Mutating a minibinder against a SUKH-3 immunity protein

The binder covered a surface of helices, strands and loops, dotted with acidic side chains, on the SUKH-3 immunity protein of a toxin-antitoxin system from Allonocardiopsis opalescens. Every structure and binding effect described here was computed, and however reasonable they look, none was measured.

Target sequence: MSTSSTAVDELMDVLVAGGLISAEGVRGCTGDEVARMLATNPSVDPPQEYIDFLRRPGRGAGRVLRGTSIFYPESLEAHDGAIELAEVDVPDFRVRDRFFIGHHQGDIHHFFEKDDPRPWAYVEGKDRSVVESDSMSGLLRMDVESLRERERAARDRRRS

Starting design, a minibinder of 93 residues: MSASRGSRLLARLREEKGVKLKAYREEGQLVINVKFPELSPEEVAEIVVRALREILPEKEDLEIVADLGPDKVLVYTNAPVDREEAREILRRL

Predicted structure:
């Protein structure tokens, strides 16, 4: 068993120590919950950092990614949501060889391509999917930066 | 009194005005995402809310709240649904 911290663990530790999220707000999946999430598409293995995410903040990370249906148990529906998108809205949308992990309001679908550690997104109405970040921890970090920017903007409005 | 007026109006919007709906769940409760091109968000929301009240079971505590955007409305409900129920409701809209 590895004794080193994962990139996800390191990020969560920094956010808790810095007060952006509480320790109680970081809620992980159990081993059974991880297995259940992986079973949503047993033909595609998501990257290790996604499993690290499930184990540490897989059920919640305070305000990080709040409003995006990417946490367990809502994430269990991601694969079926992608199938529905391909059947109803976007007939050319590829579901095969992808591990879907969530969505934002049904408009954005988040997934990993087979053998690719980078999280991808499809935004409805676009011609193609795009890489969001180099890693799952990178995706989390992007939302942290967005939260910090919103907080700075709110402080600045109070001064003006 | 037409019990299906909201549903008929919504069907016309979907067929003639490019209104698109998706159903999803938030904390086990039904949410409808409504996207539209050049229409009044207030009018779209009113029609969708009416259609939902025609389809969802009558309850004194049923709450339906619309969050209005310029080309998108999110209609939140406190109606508990599973995934198949959400799909069925969407089909009826």

In the starting model, the binder met the target mainly through its strands. On strand 1, K22 formed salt bridges with target D89 and E124 and hydrogen-bonded to the backbone of G106, Y24 lay against target H103 and Q105, and R25 paired with target E77. Binder N33 and K35 on strand 2, with K72 and L74 on strand 4, gathered around target Q105 and D107. From helix 3, binder R83 reached target E77, D80 and E84.

Each trial was built on the best design so far, called the current lead, and compared with it. Mutations were carried forward only when they produced a new lead.

1. K35Y lowered predicted affinity sharply. The lysine on binder strand 2 had formed a salt bridge with target D107, and with tyrosine there the model could no longer place the binder reliably. Tyrosine has no positive charge to offer an aspartate, and its rigid ring may also have been hard to accommodate.

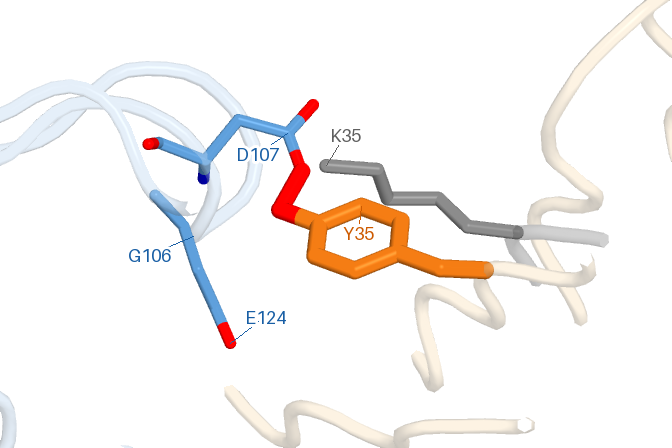
Binder K35Y near target G106, D107 and E124, with the old side chain in gray, the new one in orange and target residues in blue. Here and below, any dashes link polar atoms that lie close in one sampled model; some don't hold up in repeat predictions, and the text doesn't count them.

2. R25A+N33D made the design far less likely to bind, by the model. Binder R25 had paired with target E77, while N33 had hydrogen-bonded to target D107 and the backbone of Q105. No dependable binding arrangement emerged for the variant. Aspartate lacks the donor group of asparagine and could have repelled D107, although that effect could not be separated from the loss of the arginine.

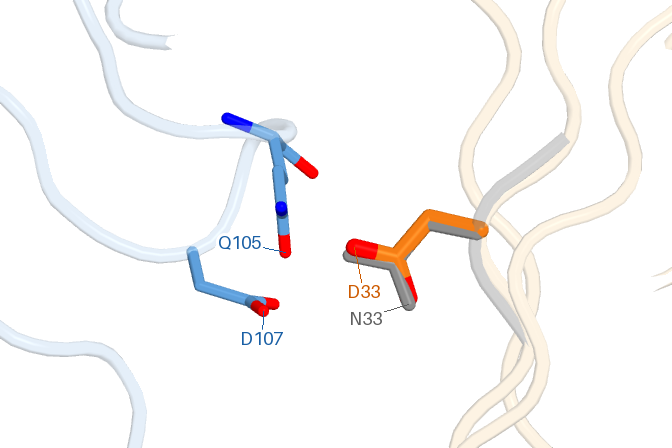
Binder N33D beside target Q105 and D107, with the variant overlaid on the earlier design's pose.

3. With R25E+K72G+L74Y, predicted affinity fell steeply. In the current lead, R25 paired with target E77, K72 bonded to target Q105 and D107, and L74 rested against Q105. The variant's position on the target was uncertain. A reversed charge near E77, a flexible glycine within a strand and a larger ring beside Q105 were all plausible causes.

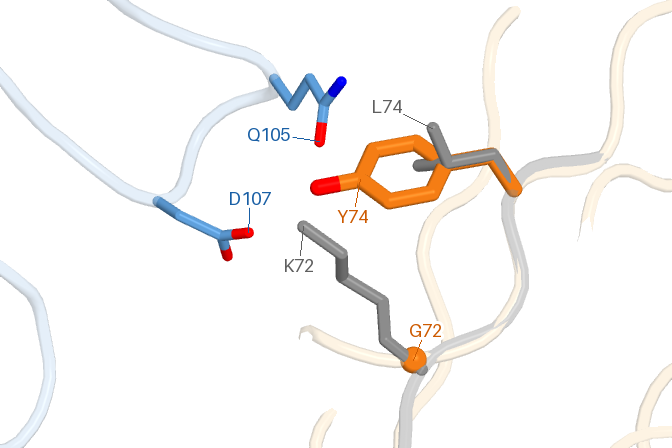
Binder L74Y and K72G near target Q105 and D107, superimposed on the earlier design's pose.

4. E26H increased predicted affinity, and the variant became the current lead. The glutamate on binder strand 1 had made no lasting contact with the target. Histidine settled against target S69 and E74, hydrogen-bonding to them and to the backbone of R66. Next door, binder E27 gained a salt bridge with R66 and a backbone hydrogen bond to E74, while binder K35 packed against target D107. The mutation probably helped by replacing a negative charge near E74 with a ring that can both donate and accept hydrogen bonds.

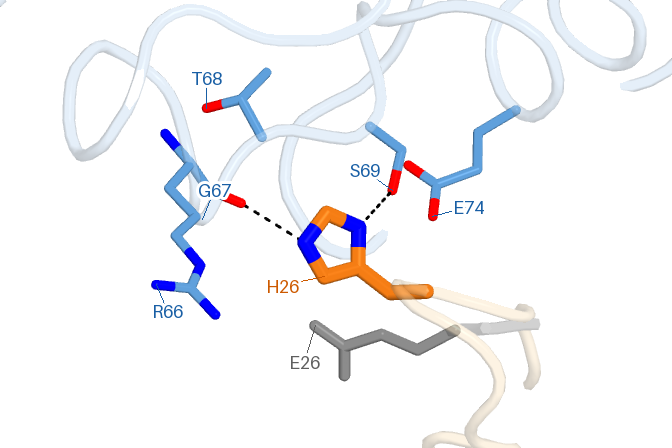
Binder E26H with target R66, G67, T68, S69 and E74.

5. For R25I+N33M+E58D, predicted affinity was higher, and all three mutations entered the current lead. Binder R25 had by then only grazed target S69 and E74, as isoleucine did after it. M33 exchanged the asparagine's hydrogen bonds to target Q105 and D107 for packing against Q105, and loop position 58 made no steady contact in either form. Elsewhere, binder K20 gained a salt bridge with target E124, and binder K72 lost its own with D107. The methionine packing may have contributed, but no variant tested it alone.

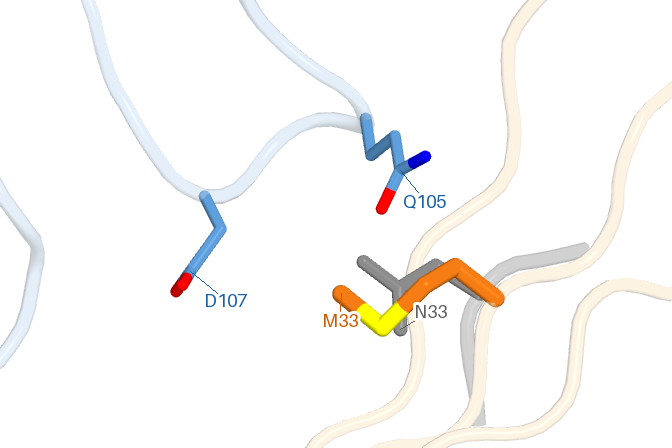
Binder N33M next to target Q105 and D107.

6. K22R+K35T+R83E was expected to hurt binding badly. Binder K22 had formed salt bridges with target D89 and E124, K35 with target D107, and R83 with target E77, D80 and E84. The model found no convincing placement for the variant. Although arginine preserved the charge at position 22, threonine removed a positive charge and glutamate brought a negative one toward an acidic helix, a combination likely to suit this surface poorly.

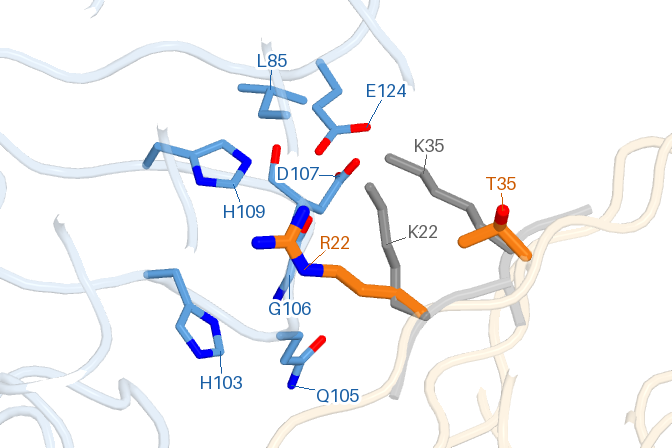
Binder K22R and K35T, laid onto the earlier design's pose, with target residues including Q105, G106, D107 and E124.

7. After K22Q+I25V, predicted affinity decreased greatly. Binder K22 had touched target G106 while pairing with D89 and E124, whereas I25 had merely brushed target S69 and E74. The variant could not be positioned with confidence. Since neutral glutamine cannot form salt bridges, K22Q seemed the likelier cause, though it was not tested separately.

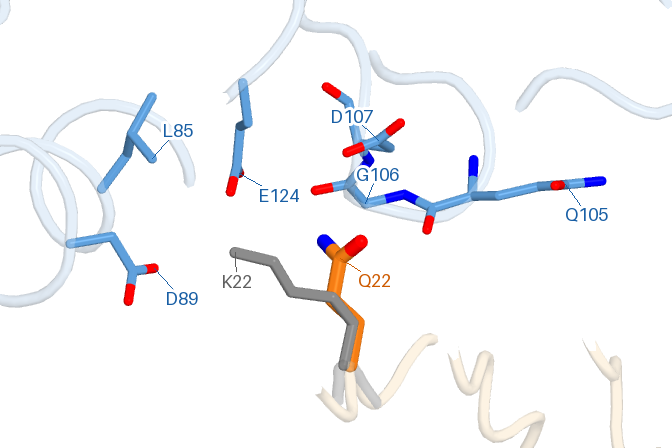
Binder K22Q, overlaid on the earlier design's pose, with target residues including D89, G106 and E124.

8. I47V+R83M made the design more likely to bind, by the model, and both mutations joined the current lead. Position 47, on binder helix 2, had no steady target contact before or after. On helix 3, M83 still lay against target E77 but gave up the arginine's salt bridges with E77, D80 and E84. The contacts did not explain the gain. Exposed salt bridges can be worth little once the cost of shedding water is paid, and I47V might have acted within the binder's fold.

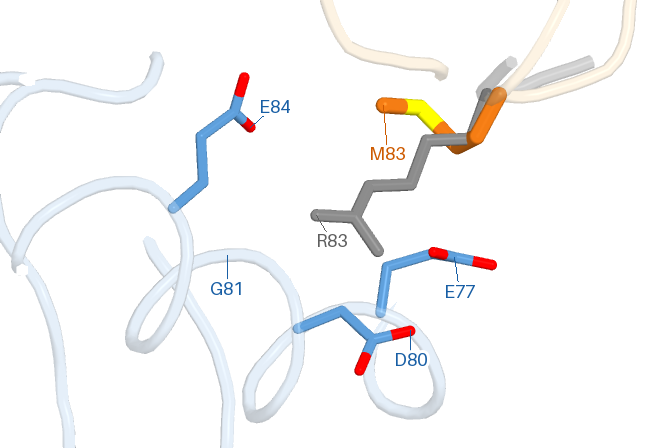
Binder R83M with target E77, D80, G81 and E84.

9. H26D gave a much lower predicted affinity. The histidine had contacted target R66, G67, S69 and E74. Aspartate kept only the hydrogen bond to S69 and put a negative charge close to E74, and binder E27 stopped packing against R66. Repulsion and the loss of the ring probably both mattered, in keeping with the earlier advantage of histidine over glutamate.

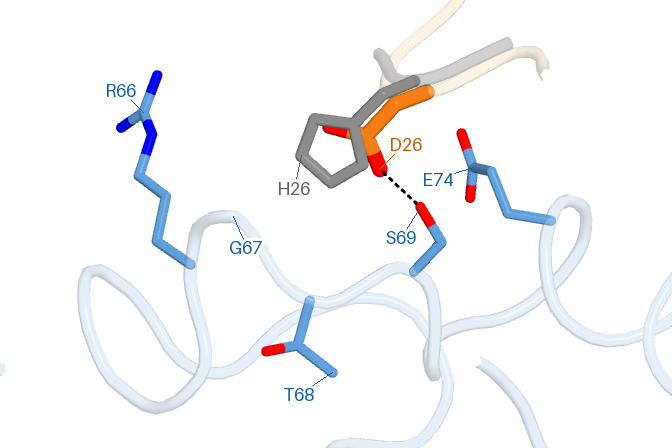
Binder H26D beside target R66, G67, T68, S69 and E74.

10. With L74K, predicted affinity fell a long way. Leucine on binder strand 4 had packed against target Q105, and lysine kept that contact while adding a hydrogen bond. Binder K22 also gained a hydrogen bond to the backbone of target G106. However, the salt bridges from binder K20 to target E124 and from binder R87 to target E84 disappeared. These losses suggested a shift in how the binder sat, which the new hydrogen bonds did not repay.

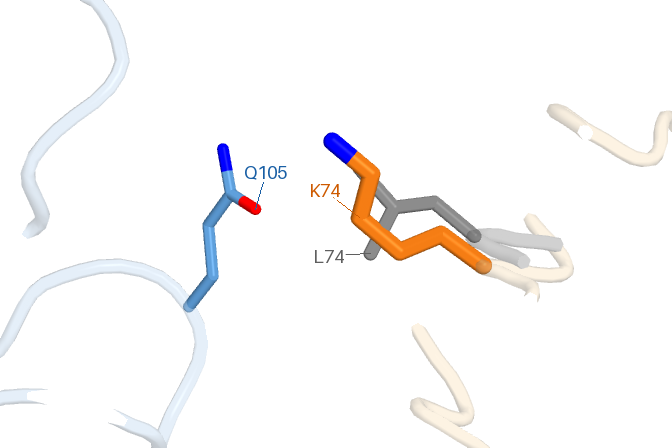
Binder L74K and target Q105.

11. K20R+I25M+K35M decreased predicted affinity. Binder K20 had paired with target D107 and E124, whereas R20 paired with D89 and E124. M35 only skimmed D107 and E124, without the lysine's salt bridge to D107, and position 25 remained in marginal contact. Binder K22 gained a hydrogen bond to the backbone of target G106, and M33 came to rest against that glycine. Leaving D107 without its lysine partners was a reasonable explanation, though each mutation's share was unknown.

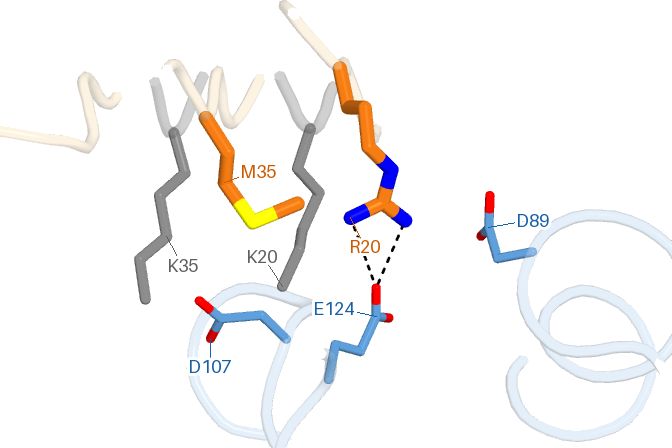
Binder K20R and K35M near target D89, D107 and E124.

12. L74S left the design less likely to bind, by the model. Serine made no persistent contact where leucine had leaned on target Q105, probably because it was too short. Together with L74K, this suggested that the position was better served by a medium-sized nonpolar side chain than by a polar one.

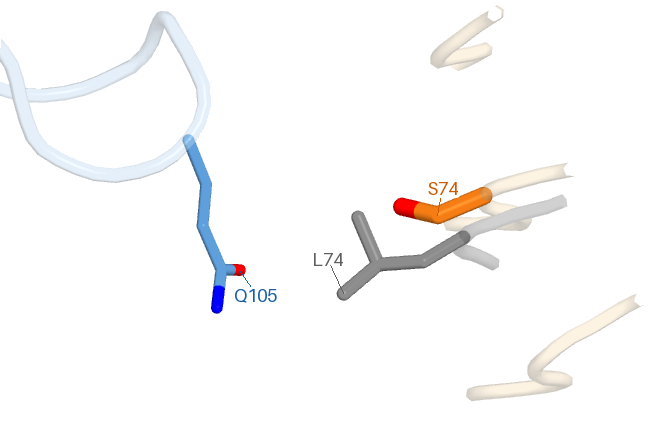
Binder L74S shown with target Q105.

13. For Y24K+I25N+R87K, predicted affinity was far lower. Binder Y24 had lain against target H103 and Q105, I25 had lightly touched target S69 and E74, and R87 had paired with target E84. The model gave no trustworthy complex for the variant. Because R87K conserved charge and position 25 was peripheral, loss of the aromatic ring was the leading suspect, although an unproven one.

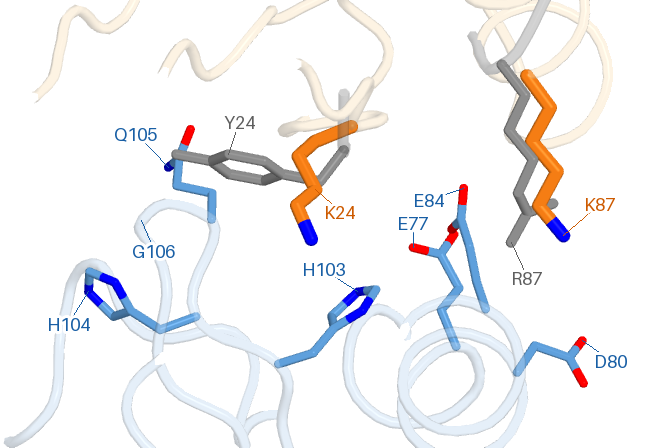
Binder Y24K and R87K, superimposed on the earlier design's pose, with target residues including E84, H103 and Q105.

14. I25R+H26E+M83R, which restored three starting residues, was expected to hurt binding severely. Binder R25 regained its salt bridge with target E77, and R83 paired with target E77 and E84. E26, however, kept none of the histidine's contacts, binder E27 lost its packing and salt bridge with target R66, and binder K20 lost its salt bridge with target E124. Some new packing appeared around target D107 and E124. Given the single mutations at position 26, removal of the histidine probably accounted for much of the decline.

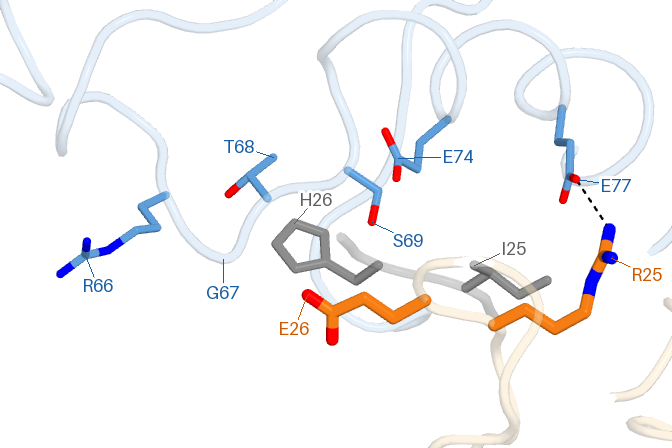
Binder H26E and I25R with target R66, G67, T68, S69, E74 and E77.

15. P37K left predicted affinity about the same and was not kept. Neither proline nor lysine in this binder loop made steady contact with the target. An added positive charge apparently offered little without an acidic partner in reach.

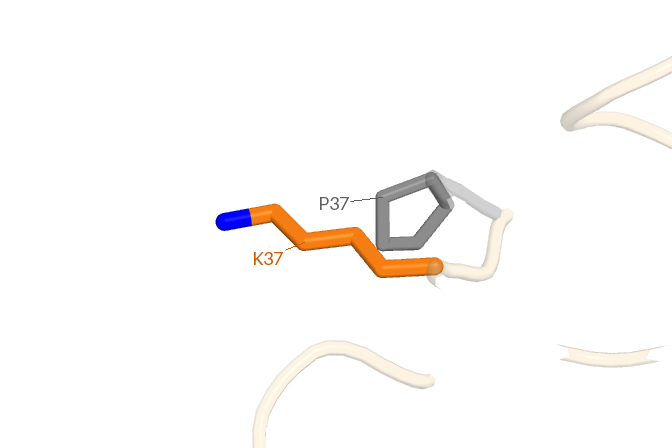
Binder P37K, with no target residue close enough to be drawn.

16. With T77V, predicted affinity was essentially unchanged, and the current lead stood. Neither side chain at this position on binder strand 4 engaged the target. Binder K22 gained a hydrogen bond to the backbone of target G106 while binder K20 lost its salt bridge with target E124, so that salt bridge did not appear indispensable.

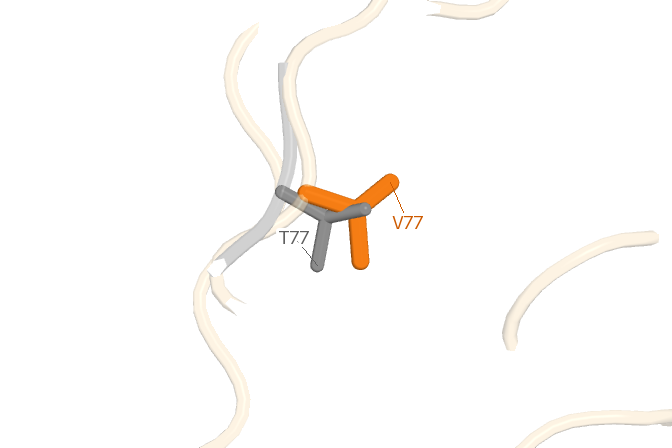
Binder T77V, with no target residue near enough to show.

The best design was the one from trial 8. It carried R25I+E26H+N33M+I47V+E58D+R83M, its predicted affinity was far higher than that of the starting design, and its interface was modelled with confidence.

Final design: MSASRGSRLLARLREEKGVKLKAYIHEGQLVIMVKFPELSPEEVAEVVVRALREILPDKEDLEIVADLGPDKVLVYTNAPVDMEEAREILRRL

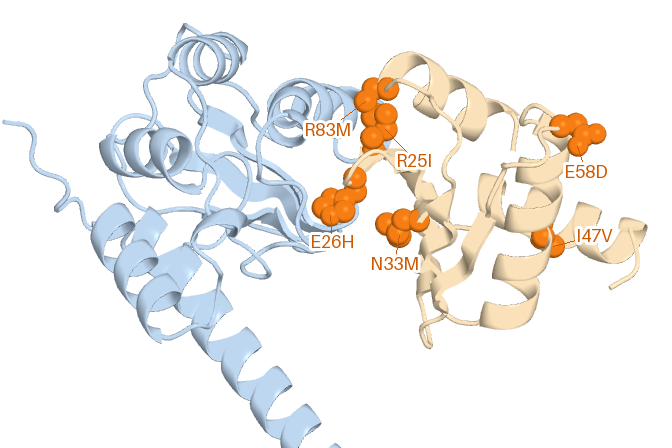
The whole final complex, with the target in pale blue, the binder in pale orange and the side chains that differ from the start as orange spheres.

The predictions favored a binder that placed positive charges directly against target D89, D107 and E124, as lysines at binder positions 20, 22 and 35 did. They also favored histidine at position 26, the only gain traced to a single mutation, which engaged the target's R66 to S69 loop and E74 while binder E27 paired with R66. Around target H103 and Q105, the preferred design offered an aromatic ring at 24, a hydrogen-bonding lysine at 72 and a nonpolar leucine at 74. Along the target's acidic helix, binder M83 packed against E77 and binder R87 paired with E84. Evidence was most direct at positions 26, 35 and 74, which were mutated singly.

The predictions disfavored an acid at binder position 26, tyrosine at 35, and lysine or serine at 74. Less directly, they argued against removing the charge at 22 or the ring at 24, and against turning new acidic side chains toward the target's own. Extra positive charge was not enough by itself: the model preferred charges with specific partners, combined with close packing.